# Reading a minibinder's interface with a 14-3-3 protein

An arginine stands out on the target, a eumetazoan 14-3-3 domain-containing protein: a helix of the 93-residue minibinder both packs against it and hydrogen-bonds to it. All structures and outcomes here are computed, and none has been checked by experiment.

Target sequence: MAESKDELVQKAKLAEQAERYDDMAQSMKKVTELDAELSNEERNLLSVAYKNVVGARRSSWRVISSIEQKTEGSEKKQQMAKEYREKIEKELRDICQDVLNLLDKYLIPKAGNPESKVFYLKMKGDYYRYLAEVASGESRSCEFLEHVNNV

Starting binder: SLQDEFRELVRNFDFDKYVEDMDRVVSLLDQLEVELDRKSQKAMRALRKYGAGSPEAKKALAEFLAFSAELTLMFIQAFALRNRQEEIKRARQ

Backbone model:
């Protein structure tokens, strides 16, 4: 049987306490996809979850990028670092696309007051900026132009 | 200001010390993200306290939006530095 909203929210709270932020984000994504306006609590849980999920990957990306730059004298070690960085970059792009899709499809259209709109606009800007850090050349150009024009 | 520090660091960026200077760029961007959060909270408080049509809320919202756009451009500049480093490495091979 499908989980109720209350069950998903409780699951997200447990995941937060356990510091399992990927689980937390997955639960709050499902809550968002139920297509009802989020309460302030649910909005905060969603934001906290994805902030931690993307933050862990950004941190990992910075570490691997530094190793890749510092590695000398070993073409194999440098190639391994590059490939791992690219794996993390794909995860980052996927996470950011998930968040931006939730914002565009569910959250922004349902925002009922100006304060909620500011919250979601800030969130949208954040995830565009994180996407900018790791975007490929051609897709990066298109995404940046759209973001700059919309702001 | 942090923005002035960022601009100075980018202008004087030393690709021979790429890791060190990029760490400083990233540190400044992290601090600017904290400031953006503060501006968003100020805009939300002004909307609650004074209402959406008030001069106070309009000013706080405009400051937030302007800072958000500026920060996005700074992220683009930081990525450009990374791409330039990759070009330099390829040219030295």
């Amino acid at each position: 049987m499908a989980e109720s909203k209350d069950e998903l929210v409780q699951k997200a709270k447990l995941a937060e306490q356990a510091e399992r932020y990927d689980d937390m984000a997955q639960s709050m994504k499902k809550v968002t996809e139920l297509d009802a306006e989020l309460s302030n609590e649910e909005r905060n849980l969603l934001s906290v979850a994805y902030k931690n999920v993307v933050g862990a990957r950004r941190s990992s990306w910075r570490v691997i990028s530094s190793i890749e730059q510092k590695t000398e004298g070993s073409e194999k070690k440098q190639q391994m670092a590059k490939e791992y960085r690219e794996k993390i970059e794909k995860e980052l792009r996927d996470i950011c696309q998930d968040v931006l899709n939730l914002l565009d499809k569910y959250l922004i259209p349902k925002a009922g007051n100006p304060e909620s709109k500011v919250f979601y606009l800030k969130m949208k800007g954040d995830y565009y900026r994180y996407l900018a850090e790791v975007a490929s050349g051609e897709s990066r150009s298109c995404e940046f132009l759209e973001h700059v024009n919309n702001v | 200001s942090l923005q002035d520090e960022f601009r100075e660091l980018v202008r004087n960026f030393d690709f021979d010390k790429y890791v060190e200077d990029m760490d400083r760029v990233v540190s400044l961007l992290d601090q600017l993200e904290v400031e953006l959060d503060r501006k968003s909270q100020k805009a939300m408080r002004a909307l609650r306290k004074y209402g959406a049509g008030s001069p106070e809320a309009k000013k706080a919202l405009a400051e937030f939006l302007a800072f958000s756009a500026e920060l996005t451009l700074m992220f683009i500049q930081a990525f450009a530095l990374r791409n330039r480093q990759e070009e330099i490495k390829r040219a030295r091979q």

That arginine is target R129. Each design edits the binder and is compared with the baseline, the best sequence so far. Edits carry forward only when a design becomes the baseline.

## Design 1

Binder L47 rests on target P114, and I76 on target F144. Hypothetically, would L47->F/I76->V make this binder worse at binding the target or better?

Result: Worse, by prediction. F47 keeps P114 and adds target V118, while V76 loses steady contact. Either edit could be responsible.

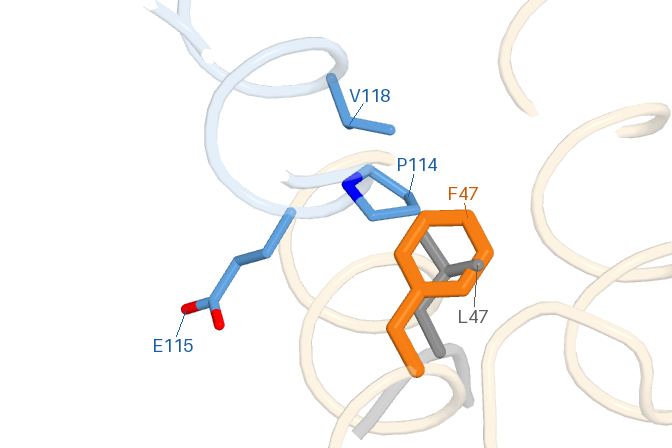
L47->F beside target P114, E115 and V118, with the old side chain gray, the new one orange and target residues blue. The close-ups each come from a single predicted structure, whose polar contacts are dashed; the discussion ignores those that don't recur across predictions.

## Design 2

How does L47->G, which removes the leucine lying against target P114, alter the interaction?

Result: The predicted interaction is greatly diminished. G47 has no lasting contact, and binder V26 leaves target R62. Glycine probably costs packing and may also loosen helix 2.

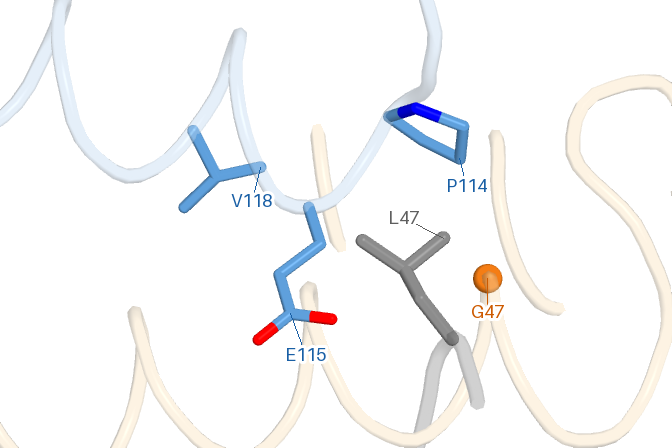
L47->G near target P114, E115 and V118.

## Design 3

Binder R82, in helix 3, touches target W61 and pairs with target E89, close to the target's like-charged R85. Does R82->Y improve recognition?

Result: No, predicted recognition is about the same. The binder adopts a different pose with Y82 against target A135, which may offset the lost contacts.

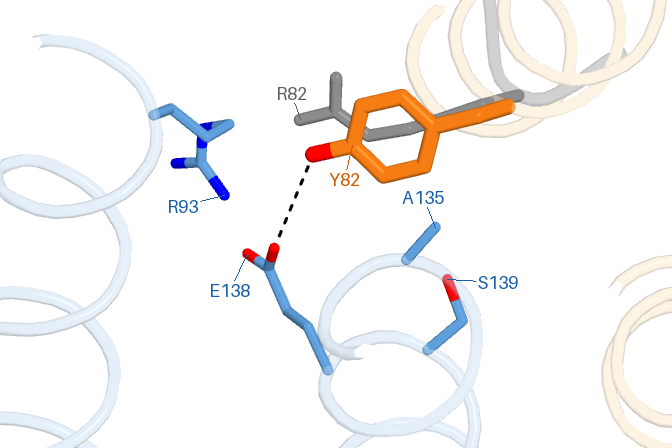
R82->Y with target R93, A135, E138 and S139, the old binder laid onto the new pose.

## Design 4

Binder F79, in helix 3, leans on target R140. Is the F79->A variant stronger or weaker than the baseline?

Result: Stronger in the model, and it becomes the baseline. A79 only grazes target A132, A135 and R140, while binder S68 gains a backbone hydrogen bond to target R129. Removing the ring may let the helix settle better.

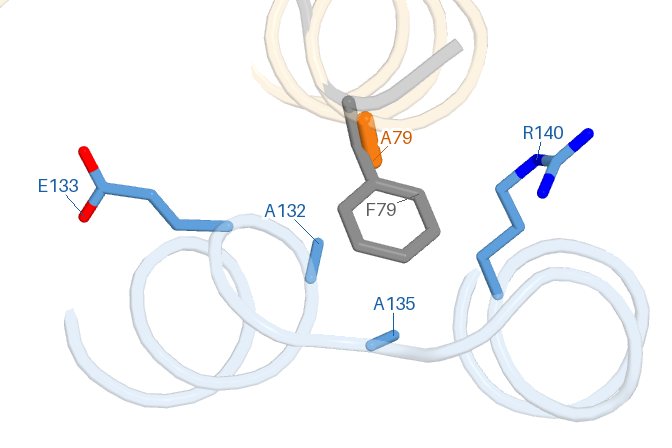
F79->A among target A132, E133, A135 and R140.

## Design 5

Binder F75 lies against target R129 and E133, and N83 against target S136. Is F75->E/N83->W affinity-enhancing, affinity-reducing or neutral?

Result: Neutral, as computed. E75 keeps both partners but brings like charge near E133, and binder S68 loses its hydrogen bonds to R129. W83 covers target S136 and G137, perhaps compensating.

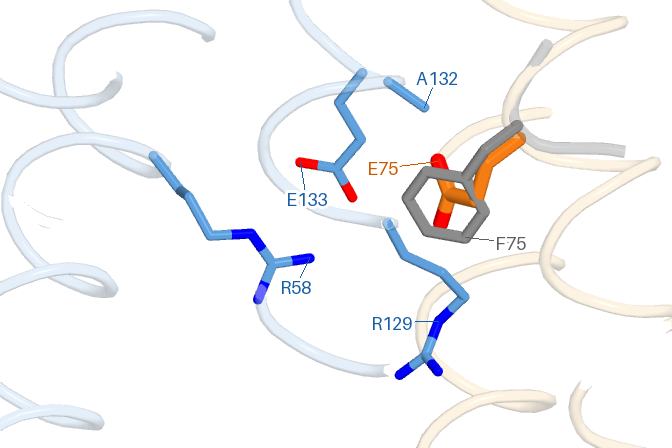
F75->E with target R58, R129, A132 and E133.

## Design 6

Binder R82 now touches target W61 and hydrogen-bonds to the backbone of target E133. Should R82->Q count as a gain-of-binding variant?

Result: No, it shows a large predicted loss. The pose changes, with Q82 touching target A135 and bonding to its backbone. Tyrosine also moved the pose, without a penalty, so these contacts do not explain the drop.

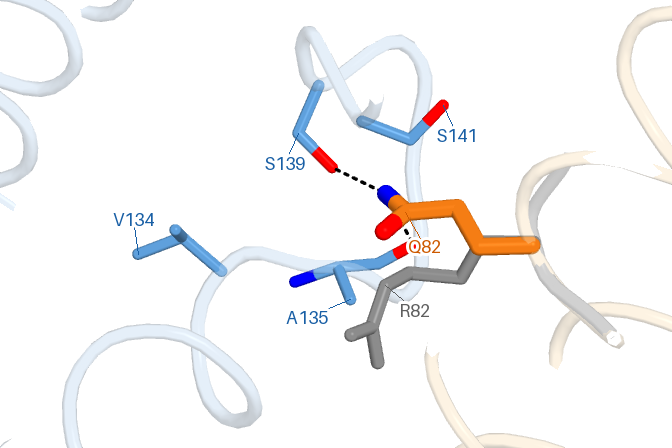
R82->Q with target V134, A135, S139 and S141, the old binder laid onto the new pose.

## Design 7

Binder E33, in helix 2, forms a salt bridge with target R58. Would E33->I leave the binder worse at holding the target, or better?

Result: Far worse, by prediction. The variant cannot be placed reliably, so its contacts are unknown. A hydrophobic side chain probably suits this charged patch poorly.

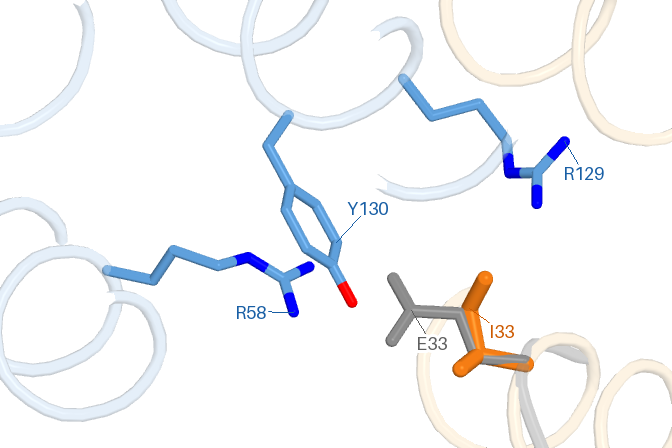
E33->I with target R58, R129 and Y130, the variant laid onto the earlier design's pose.

## Design 8

Binder V26, in helix 2, meets target R62, and N83 meets target S136. How does V26->Y/N83->Q alter the interaction?

Result: The predicted interaction is enhanced, and both edits join the baseline. Y26 spans target R62 and E133, Q83 brushes target S136, G137 and R140, and binder E33 regains a hydrogen bond to target Y130. The ring's reach is a plausible cause, though neither edit is tested alone.

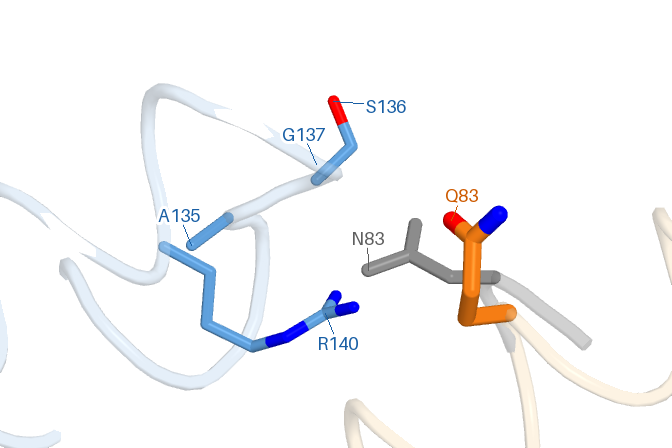
N83->Q beside target A135, S136, G137 and R140.

## Design 9

Binder Y26 contacts target R62 and E133, while M44 nestles against target E115, V118 and F119. Does Y26->E/M44->N improve recognition?

Result: No, predicted recognition worsens. E26 forms a salt bridge with R62 but gives up E133, and N44 no longer reaches F119. Lost packing at either position may outweigh the new charge pair.

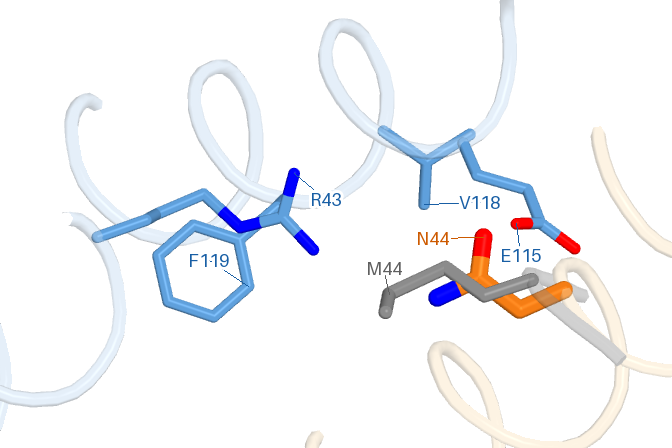
M44->N near target R43, E115, V118 and F119.

## Design 10

In helix 2, binder L36 touches target K122, and L47 touches target P114. Is L36->R/L47->I stronger or weaker than the baseline?

Result: Far weaker in the model. R36 pairs with target D126 but sits near the target's positive K122 and R129. I47 keeps P114 and adds target E115. Repulsion is a likely cause, although the isoleucine may contribute.

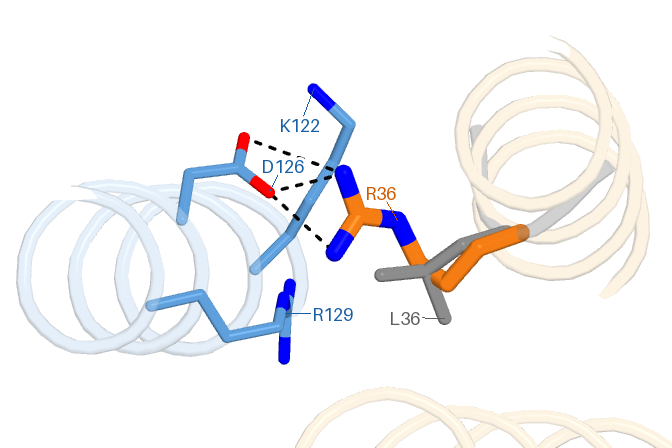
L36->R among target K122, D126 and R129.

## Design 11

Binder R82 rests on target W61, near target R85, and bonds to the backbone of target A135. Does R82->H enhance affinity, reduce it or leave it alone?

Result: Computed affinity is about unchanged. H82 keeps only W61. Losing the hydrogen bond may be balanced by less repulsion from R85.

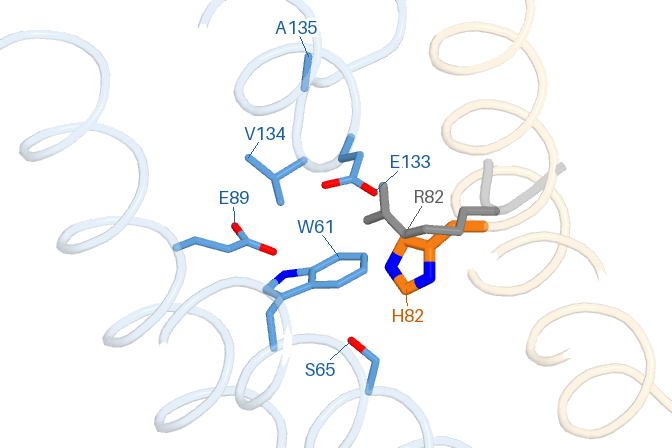
R82->H with target W61, E89, E133 and A135.

## Design 12

Binder F64, in helix 3, packs against target V118 and K122. Is F64->L a gain-of-binding edit?

Result: No, it is predicted to be neutral. L64 just skims V118, but binder L47 and L61 now reach that valine, possibly standing in for the ring.

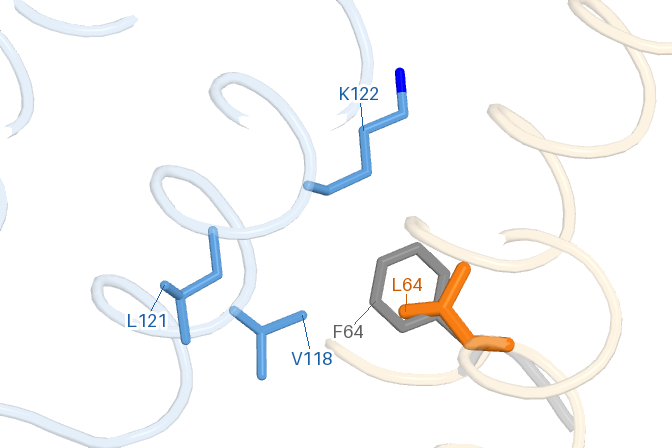
F64->L beside target V118, L121 and K122.

## Design 13

Binder E8, in helix 1, has no regular target contact, and Q83 brushes target S136, G137 and R140. With E8->D/Q83->N, would you expect this design to be worse at binding the target or better?

Result: Neither, by prediction. D8 remains without a partner and N83 settles on R140. Both edits preserve the side chain's chemistry, which may be why little changes.

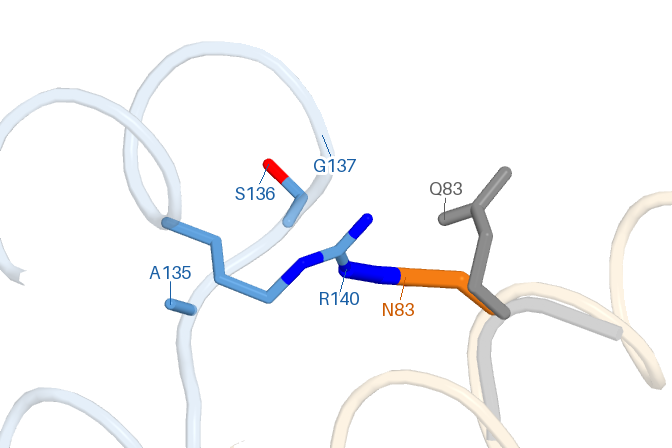
Q83->N near target A135, S136, G137 and R140.

## Design 14

Binder L71 lies on target R129, and I76 on target F144. How does L71->E/I76->D alter the interaction?

Result: Its predicted strength is essentially unaltered. E71 forms a salt bridge with R129, and D76 with target R140. These gains may be cancelled by lost packing and by E71's closeness to the target's acidic D126.

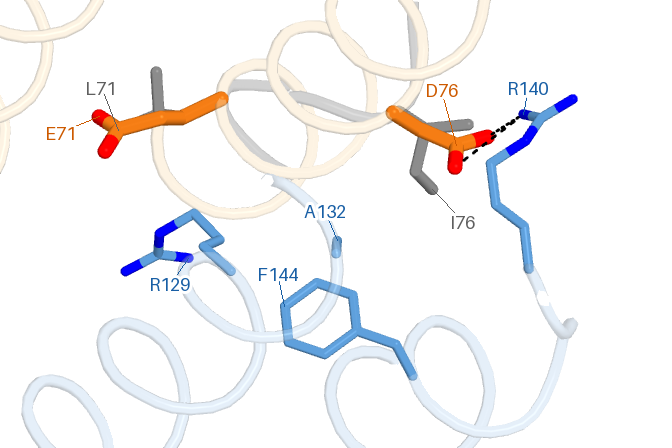
L71->E/I76->D with target R129, A132, R140 and F144.

## Design 15

Binder Q83 makes only light contact with target S136, G137 and R140. Does Q83->D improve recognition?

Result: No, modelled recognition is unaffected. D83 bonds to the G137 backbone and pairs with R140, but this may only repay the cost of shedding water.

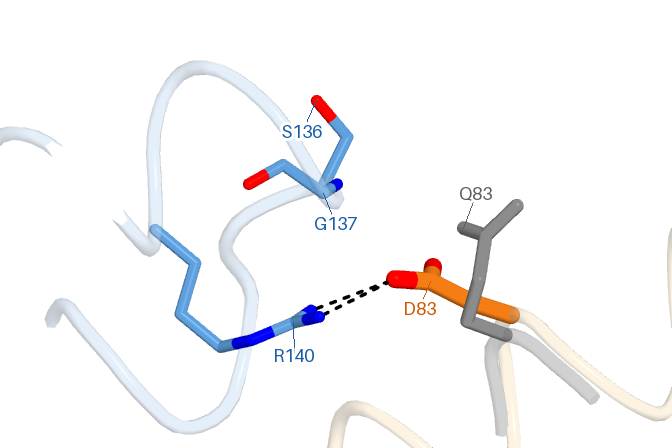
Q83->D beside target S136, G137 and R140.

## Design 16

Q83->K puts a positive charge at that same lightly engaged position. Is this variant stronger or weaker?

Result: Neither, it is predicted to be on par with the baseline. K83 holds no steady contact, suggesting that the interface depends little on this position.

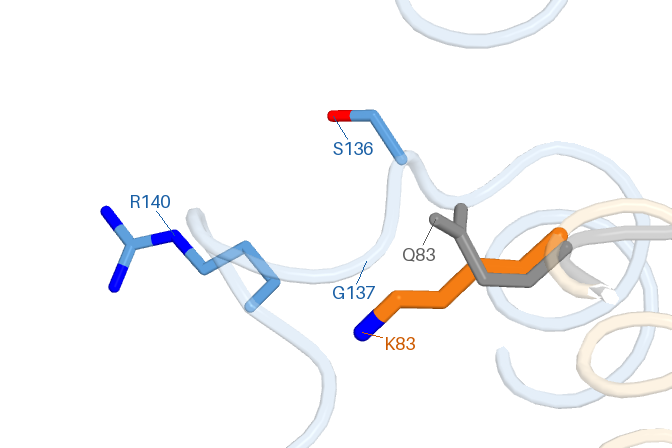
Q83->K beside target S136, G137 and R140.

## Design 17

Binder E33 pairs with target R58 and hydrogen-bonds to target Y130, while A79 grazes target A132, E133, A135 and R140. Is E33->D/A79->Q affinity-enhancing, affinity-reducing or neutral?

Result: Neutral, as computed. D33 loses both links and sits near the target's like-charged D126. Binder D30 picks up R58, and Q79 touches A135 and bonds to its backbone, which may make up the difference.

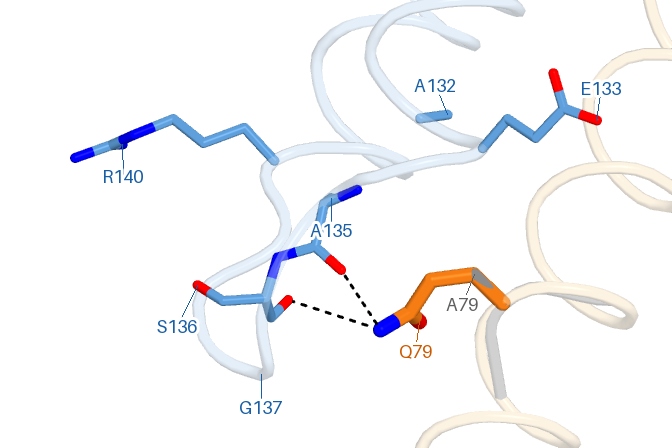
A79->Q among target A132, E133, A135 and R140.

## What this target wants

Design 8 is the best overall. It carries V26->Y/F79->A/N83->Q and ranks far above the start, with a confidently predicted interface.

Final binder: SLQDEFRELVRNFDFDKYVEDMDRVYSLLDQLEVELDRKSQKAMRALRKYGAGSPEAKKALAEFLAFSAELTLMFIQAAALRQRQEEIKRARQ

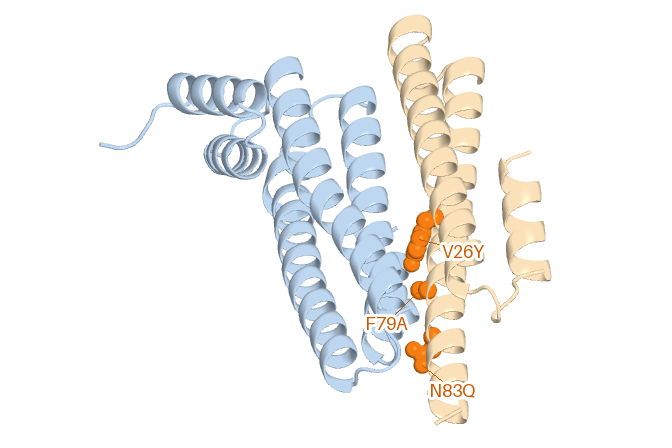
The final complex, with the target pale blue, the binder pale orange and side chains that differ from the start as orange spheres.

Along binder helix 2, the predictions favor a design with acidic residues at 30, 33 and 37 facing target R62, R58 and K122, though only 33 is tested. They also favor leucine at 47 against target P114. Paired edits suggest, less firmly, keeping tyrosine at 26, leucine at 36 and methionine at 44.

On helix 3, binder S68, L71, T72 and F75 surround target R129. Alanine is preferred to phenylalanine at 79, position 64 accepts leucine, and position 83 tolerates either charge. Position 82 accepts arginine, histidine or, on the starting sequence, tyrosine.

The predictions argue against glycine at 47, isoleucine at 33, glutamine at 82 and probably a positive charge at 36. An added salt bridge is, on its own, no assurance of better predicted binding.